# Mutating an antibody Fv against an mRNA interferase

The target is an mRNA interferase from unclassified Candidatus Rokubacteria: MERGEIWQASLSPIIGSEEGGERPVLIVSRNAINRSSPVVIVCPLSDREHFSRIYPSQVEVPPAPGNGLTKRSVIMGEQVRAISKRRLITRRGAVAPDRLLMVDRALRIALQLE

The starting Fv is VH: QVQLLESGAELARPGASVKLSCKASGYTFTDHEMQWVRQRPGQGLEWIGAIFPGTGSTRYSQKFKGKATLTADTSSSTASMQLSSLASEDSAVYYCARYGFPYFYWGQGTSVTVSS VL: DIQMTQSPSSLSASLGGKVTITCKANQDVYDNVAWYQHKPGKGPRLLIYYASKLESGISSRFSGSGSGRDYSFSISNLEPEDAATYYCLQTWTRPYTFGGGTKLEIK

Predicted complex (target, then binder):
């Protein structure tokens, strides 16, 4: 698996208002980690229609050839988290490089990095 | 094109074990969870469990814990299920199915018959 | 575990008619419902995914609808090859679970 890929993952159990069930996640960890670690770093995706507005820590992604999305989605950089590779179910595709650059900026904002 | 080629029919005695195989082609075997499903005569489909070949991670329906053991050999792109301590209720058609969101792609099924 | 209650368990209908099959989940599955046709000696065949989307190459005589916990599947203008057993499947969370199936006979 590589940075920029979208995978279906199981994100249970949940606490409070966390997102549960199976959903797409974007791999954002560097590829050296993706190859050698039992853990990857991801941003979960959720349906665009669940959002009244898109914050700078978030990136909207429509369905596009090769990205494996079936509806308009939002990558949530503020919900970046480490997950075990055992949570991964199936590869869905990859985001385009320009979207991945937008995710890079969203993560810097979410983590207050320069 | 995705193809799943399941092993041939099995005839076994009660108490024995059998190992069913599912050879995959036409996709990256390590990128997709492989499901196992059974259908007993005159009954519906039952999910047994799944294996993710990329990590070897498995998950089982509670009913099949201790009955089924799932493995994957990435060098041959082959998923396998061992059924142990066979009883007459284990007589069924067993399917492998690749999960490629949003749906399963199914093999043709393998018949297992348990009789004395 | 999510239970999928499918009804009816069997039905008989005439050529050219229409049938409707339902699946009710015991909790929300967020449209993660697929409908499969199963004939003896073959693997199940996908007809409808994500509750309402028609699979490529499948006749528009097949349709799906629903949301939350309540899902429906219909076949219009019945043809002889529609005789089969039909299943819903939820893939919202593991263990994945099937409905009990509906055996359709064409008279």
């Amino acid at each position: 698996m590589e940075r920029g890929e979208i995978w279906q993952a199981s994100l249970s159990p949940i606490i409070g208002s966390e997102e549960g069930g199976e959903r797409p996640v974007l791999i954002v960890s560097r590829n050296a980690i993706n190859r050698s670690s039992p853990v990857v770093i991801v941003c979960p995706l959720s349906d665009r229609e669940h959002f009244s507005r898109i914050y700078p820590s978030q990136v909207e992604v429509p369905p596009a050839p090769g990205n494996g999305l079936t509806k308009r989605s939002v990558i949530m950089g503020e919900q970046v988290r480490a997950i075990s590779k055992r949570r991964l179910i199936t590869r869905r595709g990859a985001v385009a490089p320009d979207r991945l650059l937008m995710v890079d900026r969203a993560l810097r904002i979410a983590l207050q990095l320069e | 094109q995705v193809q799943l080629l399941e092993s041939g029919a099995e005839l076994a005695r009660p108490g024995a074990s059998v190992k069913l195989s599912c050879k995959a082609s036409g996709y990256t075997f390590t990128d997709h969870e492989m499901q196992w499903v059974r259908q007993r005569p005159g009954q519906g489909l039952e999910w047994i469990g799944a294996i993710f070949p990329g990590t070897g991670s498995t998950r089982y329906s509670q009913k099949f814990k201790g009955k089924a053991t799932l493995t994957a050999d990435t060098s041959s792109s082959t998923a396998s299920m061992q059924l142990s301590s066979l009883a007459s209720e284990d007589s069924a058609v067993y399917y492998c199915a690749r999960y490629g969101f949003p749906y399963f792609y199914w093999g043709q099924g393998t018949s297992v018959t348990v009789s004395s | 575990d999510i239970q999928m209650t499918q009804s009816p368990s069997s039905l008989s209908a005439s050529l050219g008619g229409k049938v409707t099959i339902t699946c009710k989940a015991n909790q929300d599955v967020y449209d993660n419902v697929a409908w499969y046709q199963h004939k003896p000696g073959k693997g199940p065949r996908l007809l409808i995914y994500y509750a309402s989307k028609l699979e490529s190459g499948i006749s528009s005589r097949f349709s799906g609808s629903g949301s939350g916990r309540d899902y429906s599947f219909s076949i219009s203008n019945l043809e002889p090859e529609d005789a089969a057993t039909y299943y819903c499947l939820q893939t919202w969370t593991r263990p994945y679970t099937f409905g009990g199936g509906t055996k359709l006979e064409i008279k």

Numbering runs sequentially along each chain, and antibody residues carry a VH or VL label. All structures and outcomes here are computed predictions, with no measured affinity behind them.

The site centers on the target strand Ile89–Arg92, with Trp7 and Gln8 nearby. VH Asp31 and VH Glu33 make backbone hydrogen bonds to that strand, while CDR-H2 reaches the target's helical Lys85 and Arg86. VL covers target Gly20–Glu22 and Lys71.

Each design mutates the best one so far, called the baseline.

## Design 1: VH Phe52Tyr + VL Tyr96Phe

VH Phe52 rests against target Trp7 and Ile89, and VL Tyr96 hydrogen-bonds to target Glu22. Adding a hydroxyl to one ring and removing it from the other ranks far lower. No reliable complex emerges, and either mutation could be responsible.

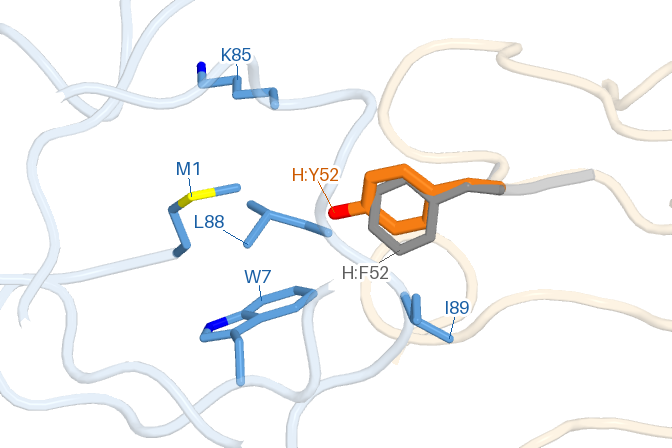
VH Phe52Tyr, with the old side chain gray and the new one orange, near target Trp7, Leu88 and Ile89 in blue. The close-ups each come from a single predicted structure, whose polar contacts are dashed; some don't hold up in repeat predictions, and the text doesn't count them.

## Design 2: VL Tyr96Trp

A larger ring replaces the tyrosine that touches and hydrogen-bonds to target Glu22. The design ranks lower. Tryptophan keeps both interactions and VH Tyr99 gains packing against target Thr90, but VL Tyr50 loses its hydrogen bond to target Lys71. The extra bulk may shift the fit.

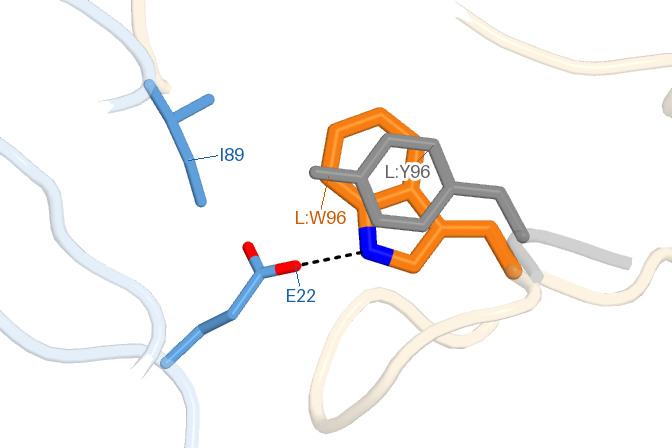
VL Tyr96Trp beside target Glu22 and Ile89.

## Design 3: VL Tyr50Asn

VL Tyr50, in CDR-L2, lies against target Lys71 and hydrogen-bonds to it. Asparagine is predicted to be harmless but no improvement, so it is not kept. It bonds to target Thr70 instead, which may offset the lost contacts.

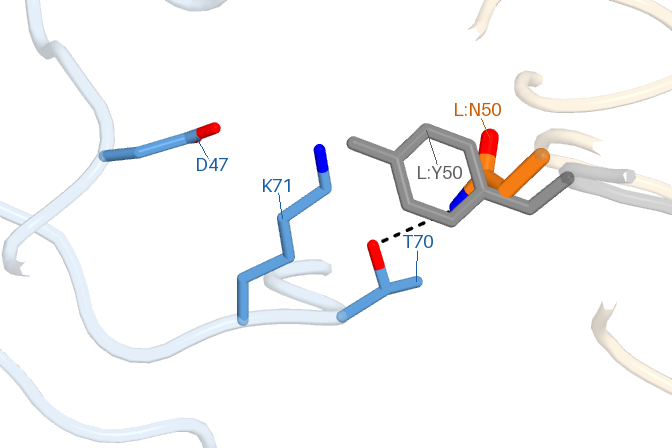
VL Tyr50Asn with target Asp47, Thr70 and Lys71.

## Design 4: VH Ser57Arg + VH Phe101Leu

VH Ser57 touches target Arg86, while VH Phe101 in CDR-H3 meets target Gln8 and Arg92. The pair is computed to be very unfavorable, and its placement is uncertain. Repulsion between arginines and loss of the flat aromatic face are both plausible causes.

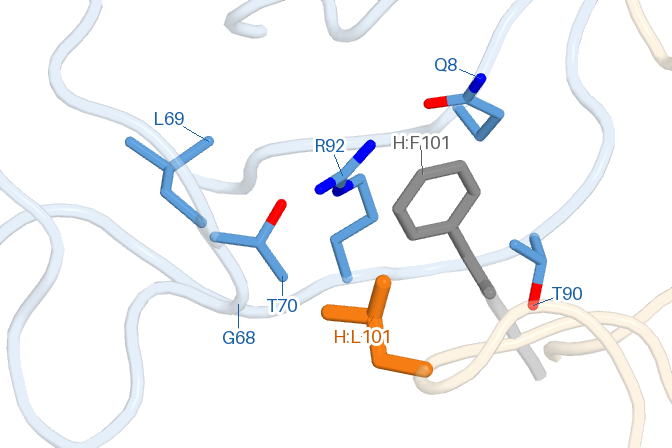
VH Phe101Leu near target Gln8, Thr90 and Arg92.

## Design 5: VH Phe52Tyr + VL Tyr50Phe

The VH ring on target Trp7 and Ile89 gains a hydroxyl, and the VL ring bonded to target Lys71 loses one. This is predicted to weaken binding greatly, leaving no dependable structure. Since VL position 50 tolerates asparagine, suspicion falls on the new VH hydroxyl among hydrophobic neighbors, though it is not tested alone.

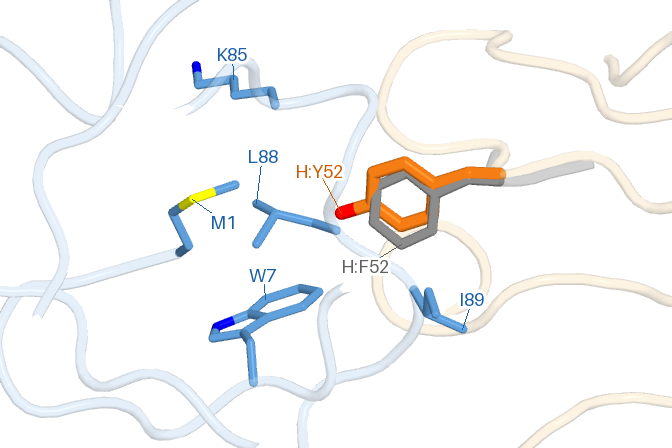
VH Phe52Tyr among target Trp7, Leu88 and Ile89.

## Design 6: VH Gly100Thr + VL Thr93Ile

VH Gly100 only grazes target Thr90, as VL Thr93 does target Glu22. The design ranks far lower and cannot be placed with confidence. Glycine may allow a CDR-H3 shape that branched threonine resists, but the isoleucine could also contribute.

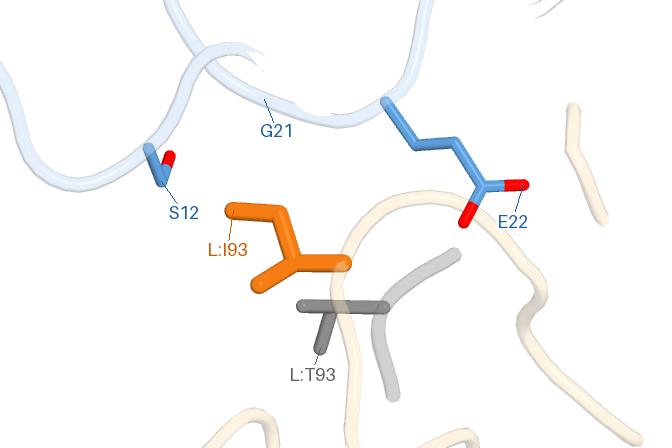
VL Thr93Ile with target Ser12, Gly21 and Glu22.

## Design 7: VH Asp31Gly + VH Phe101His

VH Asp31, in CDR-H1, contacts target Trp7 and Arg91, and VH Phe101 contacts target Gln8 and Arg92. Together the mutations are predicted to be very harmful. The binding geometry is unresolved; glycine might loosen the backbone pairing with target Arg91, and histidine offers a smaller, more polar ring.

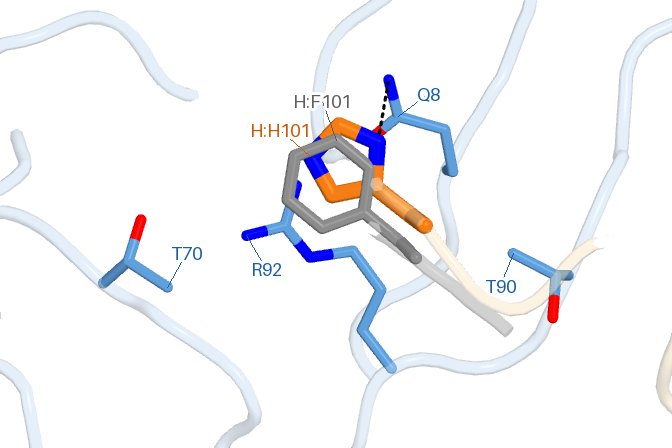
VH Phe101His near target Gln8, Thr90 and Arg92.

## Design 8: VL Thr93Ile + VL Tyr96Ala

Both CDR-L3 residues meet target Glu22, the threonine faintly and the tyrosine through packing and a hydrogen bond. The result ranks far lower, without a credible complex. Alanine removes both ring and hydroxyl, a likely cost that cannot be separated from the isoleucine's effect.

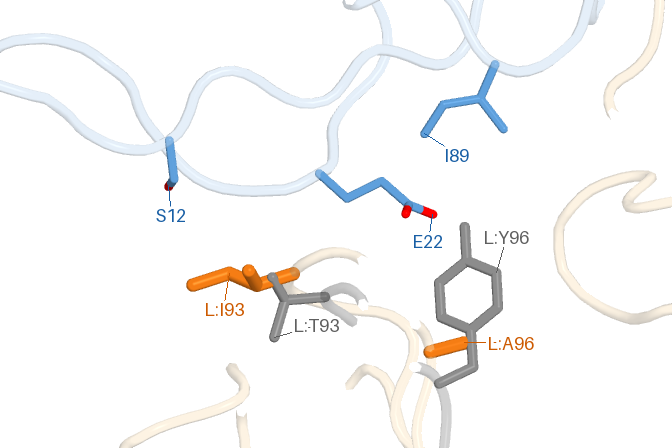
VL Thr93Ile + VL Tyr96Ala with target Ser12, Glu22 and Ile89.

## Design 9: VL Tyr96Phe

The tyrosine bonded to target Glu22 loses only its hydroxyl. That is computed to be strongly unfavorable, and no trustworthy arrangement remains. Tryptophan, which can still donate a hydrogen bond, costs less, suggesting that the carboxylate needs a donor here. This mutation alone could account for design 1.

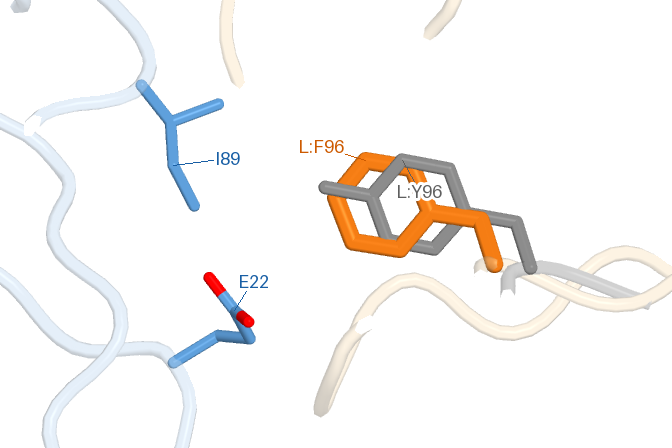
VL Tyr96Phe beside target Glu22 and Ile89.

## Design 10: VH Pro102Val

VH Pro102 makes no lasting contact with the target. With valine, the design ranks far lower and its docking is uncertain. Contacts do not explain this; proline's restricted backbone may hold CDR-H3 in shape.

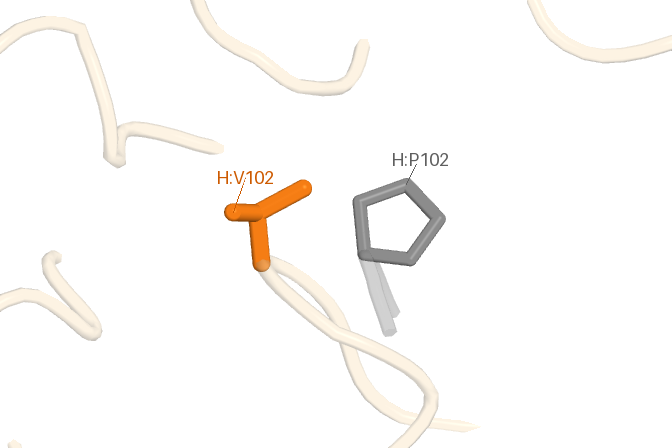
VH Pro102Val, with no target residue close enough to draw.

## Design 11: VH Ser57Glu + VH Phe101Asp

Acidic residues replace the serine on target Arg86 and the ring on target Gln8 and Arg92. Binding is predicted to weaken sharply, with no well-defined complex. Opposite charges look attractive, but may not repay lost ring packing and the cost of stripping water from carboxylates.

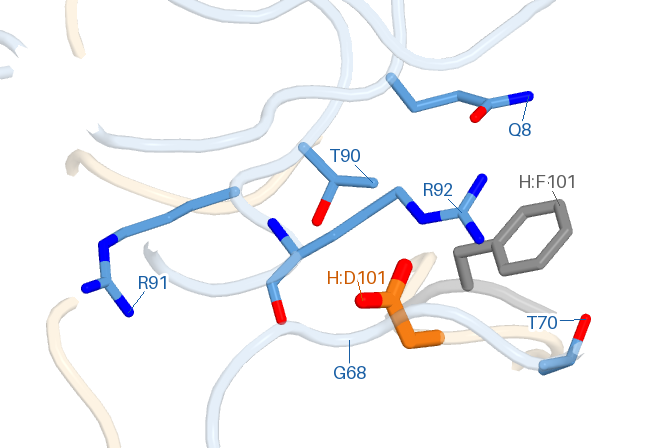
VH Phe101Asp laid onto the baseline's pose, near target Gln8, Thr90 and Arg92.

## Design 12: VH Gly54Leu + VH Phe101Tyr

VH Gly54, in CDR-H2, has no consistent target partner, while VH Phe101 lies against target Gln8 and Arg92. This design ranks higher, and both mutations enter the baseline. Tyrosine preserves the ring's contacts and leucine brushes target Met1. VH Phe52 also gains packing against target Leu88, and VH Tyr99 against target Thr90. A snugger fit seems likely, though neither mutation can be credited alone.

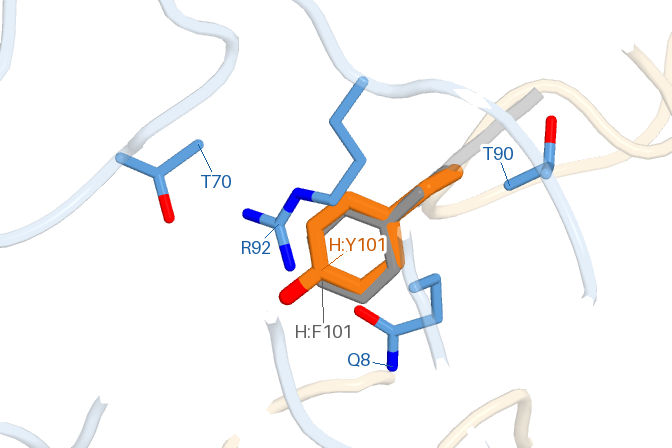
VH Phe101Tyr near target Gln8, Thr90 and Arg92.

## Design 13: VL Tyr50Gln + VL Tyr96Leu

These tyrosines hydrogen-bond to target Lys71 and Glu22, respectively. Replacing both is predicted to be very harmful, and yields no reliable structure. Leucine's side chain cannot donate a hydrogen bond, making it the likelier cause.

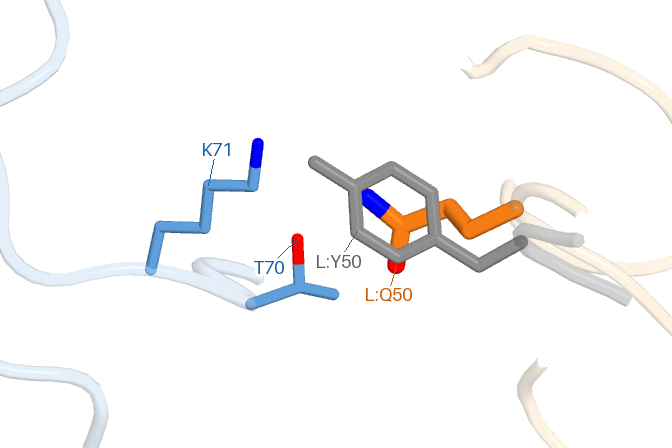
VL Tyr50Gln laid onto the baseline's pose, beside target Thr70 and Lys71.

## Design 14: VL Arg94Phe

In the baseline, VL Arg94 touches target Ile89 and has a backbone hydrogen bond with target Glu22. Phenylalanine ranks far lower, leaving the interface undefined. A rigid, neutral ring may suit this acidic neighborhood less well than a flexible, positive side chain.

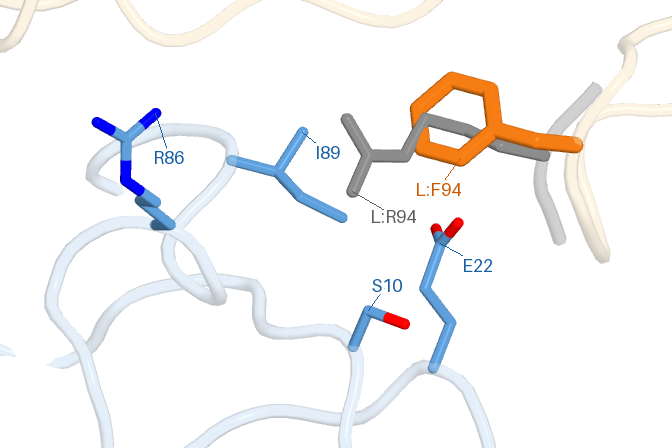
VL Arg94Phe laid onto the baseline's pose, near target Glu22, Arg86 and Ile89.

## Design 15: VH Phe52Leu + VH Ser57Thr

VH Phe52 now contacts target Trp7, Leu88 and Ile89, and VH Ser57 contacts target Arg86. The pair is computed to be favorable and joins the baseline. Leucine retains target Leu88, threonine retains target Arg86, and VH Leu54 gains target Trp7. The smaller residue at VH position 52 may let CDR-H2 settle closer, although threonine could also supply the benefit.

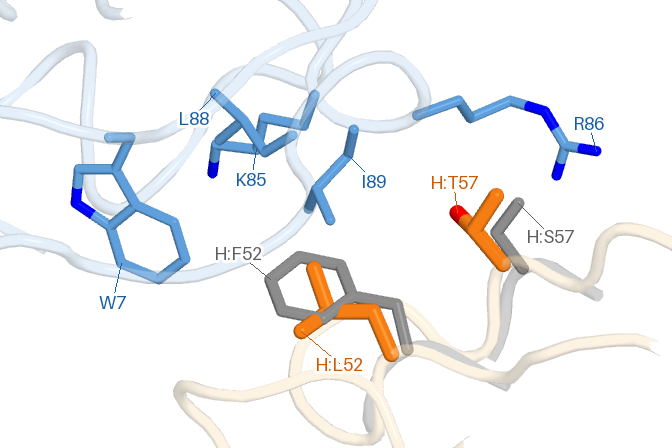
VH Phe52Leu + VH Ser57Thr with target Trp7, Arg86, Leu88 and Ile89.

## Design 16: VH Tyr101Leu + VL Tyr96Asn

VH Tyr101 covers target Gln8 and Arg92, and VL Tyr96 bonds to target Glu22. Exchanging both rings for smaller side chains ranks far lower. Neither replacement holds a steady contact, and VH Tyr99 loses its backbone hydrogen bond to target Thr90. Asparagine can donate a hydrogen bond, but probably lacks the reach.

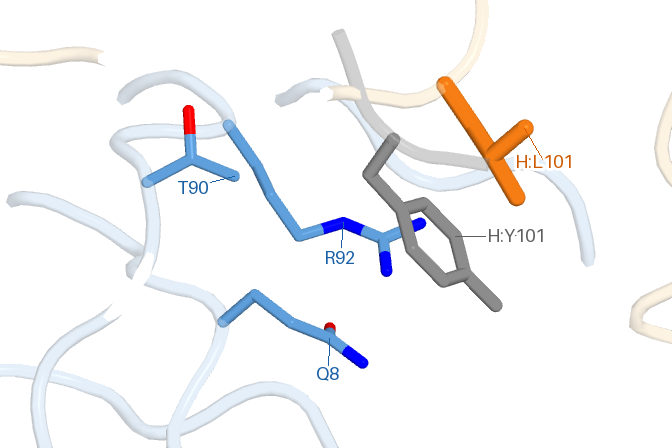
VH Tyr101Leu near target Gln8, Thr90 and Arg92.

## Design 17: VL Lys53Asn

VL Lys53, in CDR-L2, just skims target Thr70. Asparagine is predicted to be helpful and is kept. It makes no persistent target contact, so contacts do not explain the gain. Removing a positive charge near a largely basic site may ease repulsion.

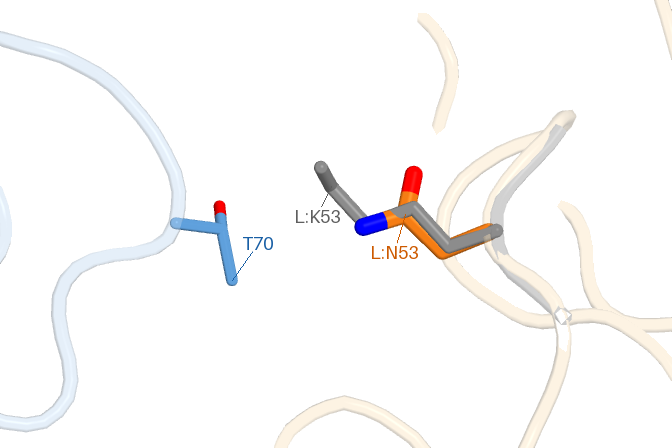
VL Lys53Asn beside target Thr70.

## The resulting Fv

Design 17 is the best overall and ranks far higher than the start. It carries VH Phe52Leu + VH Gly54Leu + VH Ser57Thr + VH Phe101Tyr + VL Lys53Asn, and its interface is predicted with confidence.

Its sequence is VH: QVQLLESGAELARPGASVKLSCKASGYTFTDHEMQWVRQRPGQGLEWIGAILPLTGTTRYSQKFKGKATLTADTSSSTASMQLSSLASEDSAVYYCARYGYPYFYWGQGTSVTVSS VL: DIQMTQSPSSLSASLGGKVTITCKANQDVYDNVAWYQHKPGKGPRLLIYYASNLESGISSRFSGSGSGRDYSFSISNLEPEDAATYYCLQTWTRPYTFGGGTKLEIK

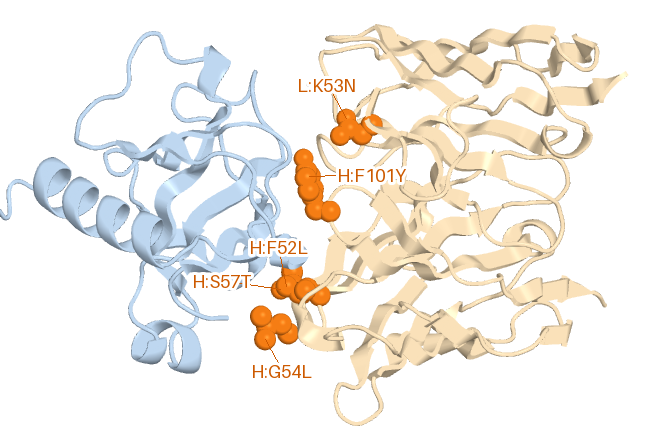
The whole final complex, with the target pale blue, the Fv pale orange and the mutated side chains as orange spheres.

## What this target wants from a binder

The predictions favor hydrogen bonds along target Ile89–Arg91 from VH Asp31, His32, Glu33 and Tyr99, with a six-membered aromatic ring at VH position 101 against target Gln8 and Arg92. They also favor surrounding target Glu22. In the final model, VL Trp92 pairs with its backbone, VL Arg94 forms a salt bridge, and VL Tyr96 supplies a long-reaching hydroxyl.

Room for change lies in CDR-H2, where VH Leu52 and Leu54 together cover target Met1, Trp7 and Leu88 and VH Thr57 meets target Arg86, and at VL position 53, where asparagine outranks lysine.

Single mutations argue against replacing VL Tyr96, VL Arg94 or VH Pro102. Paired mutations warn, less certainly, against tyrosine at VH position 52, either charge at VH position 57, disturbing VH Asp31 or Gly100, and smaller side chains at VH position 101.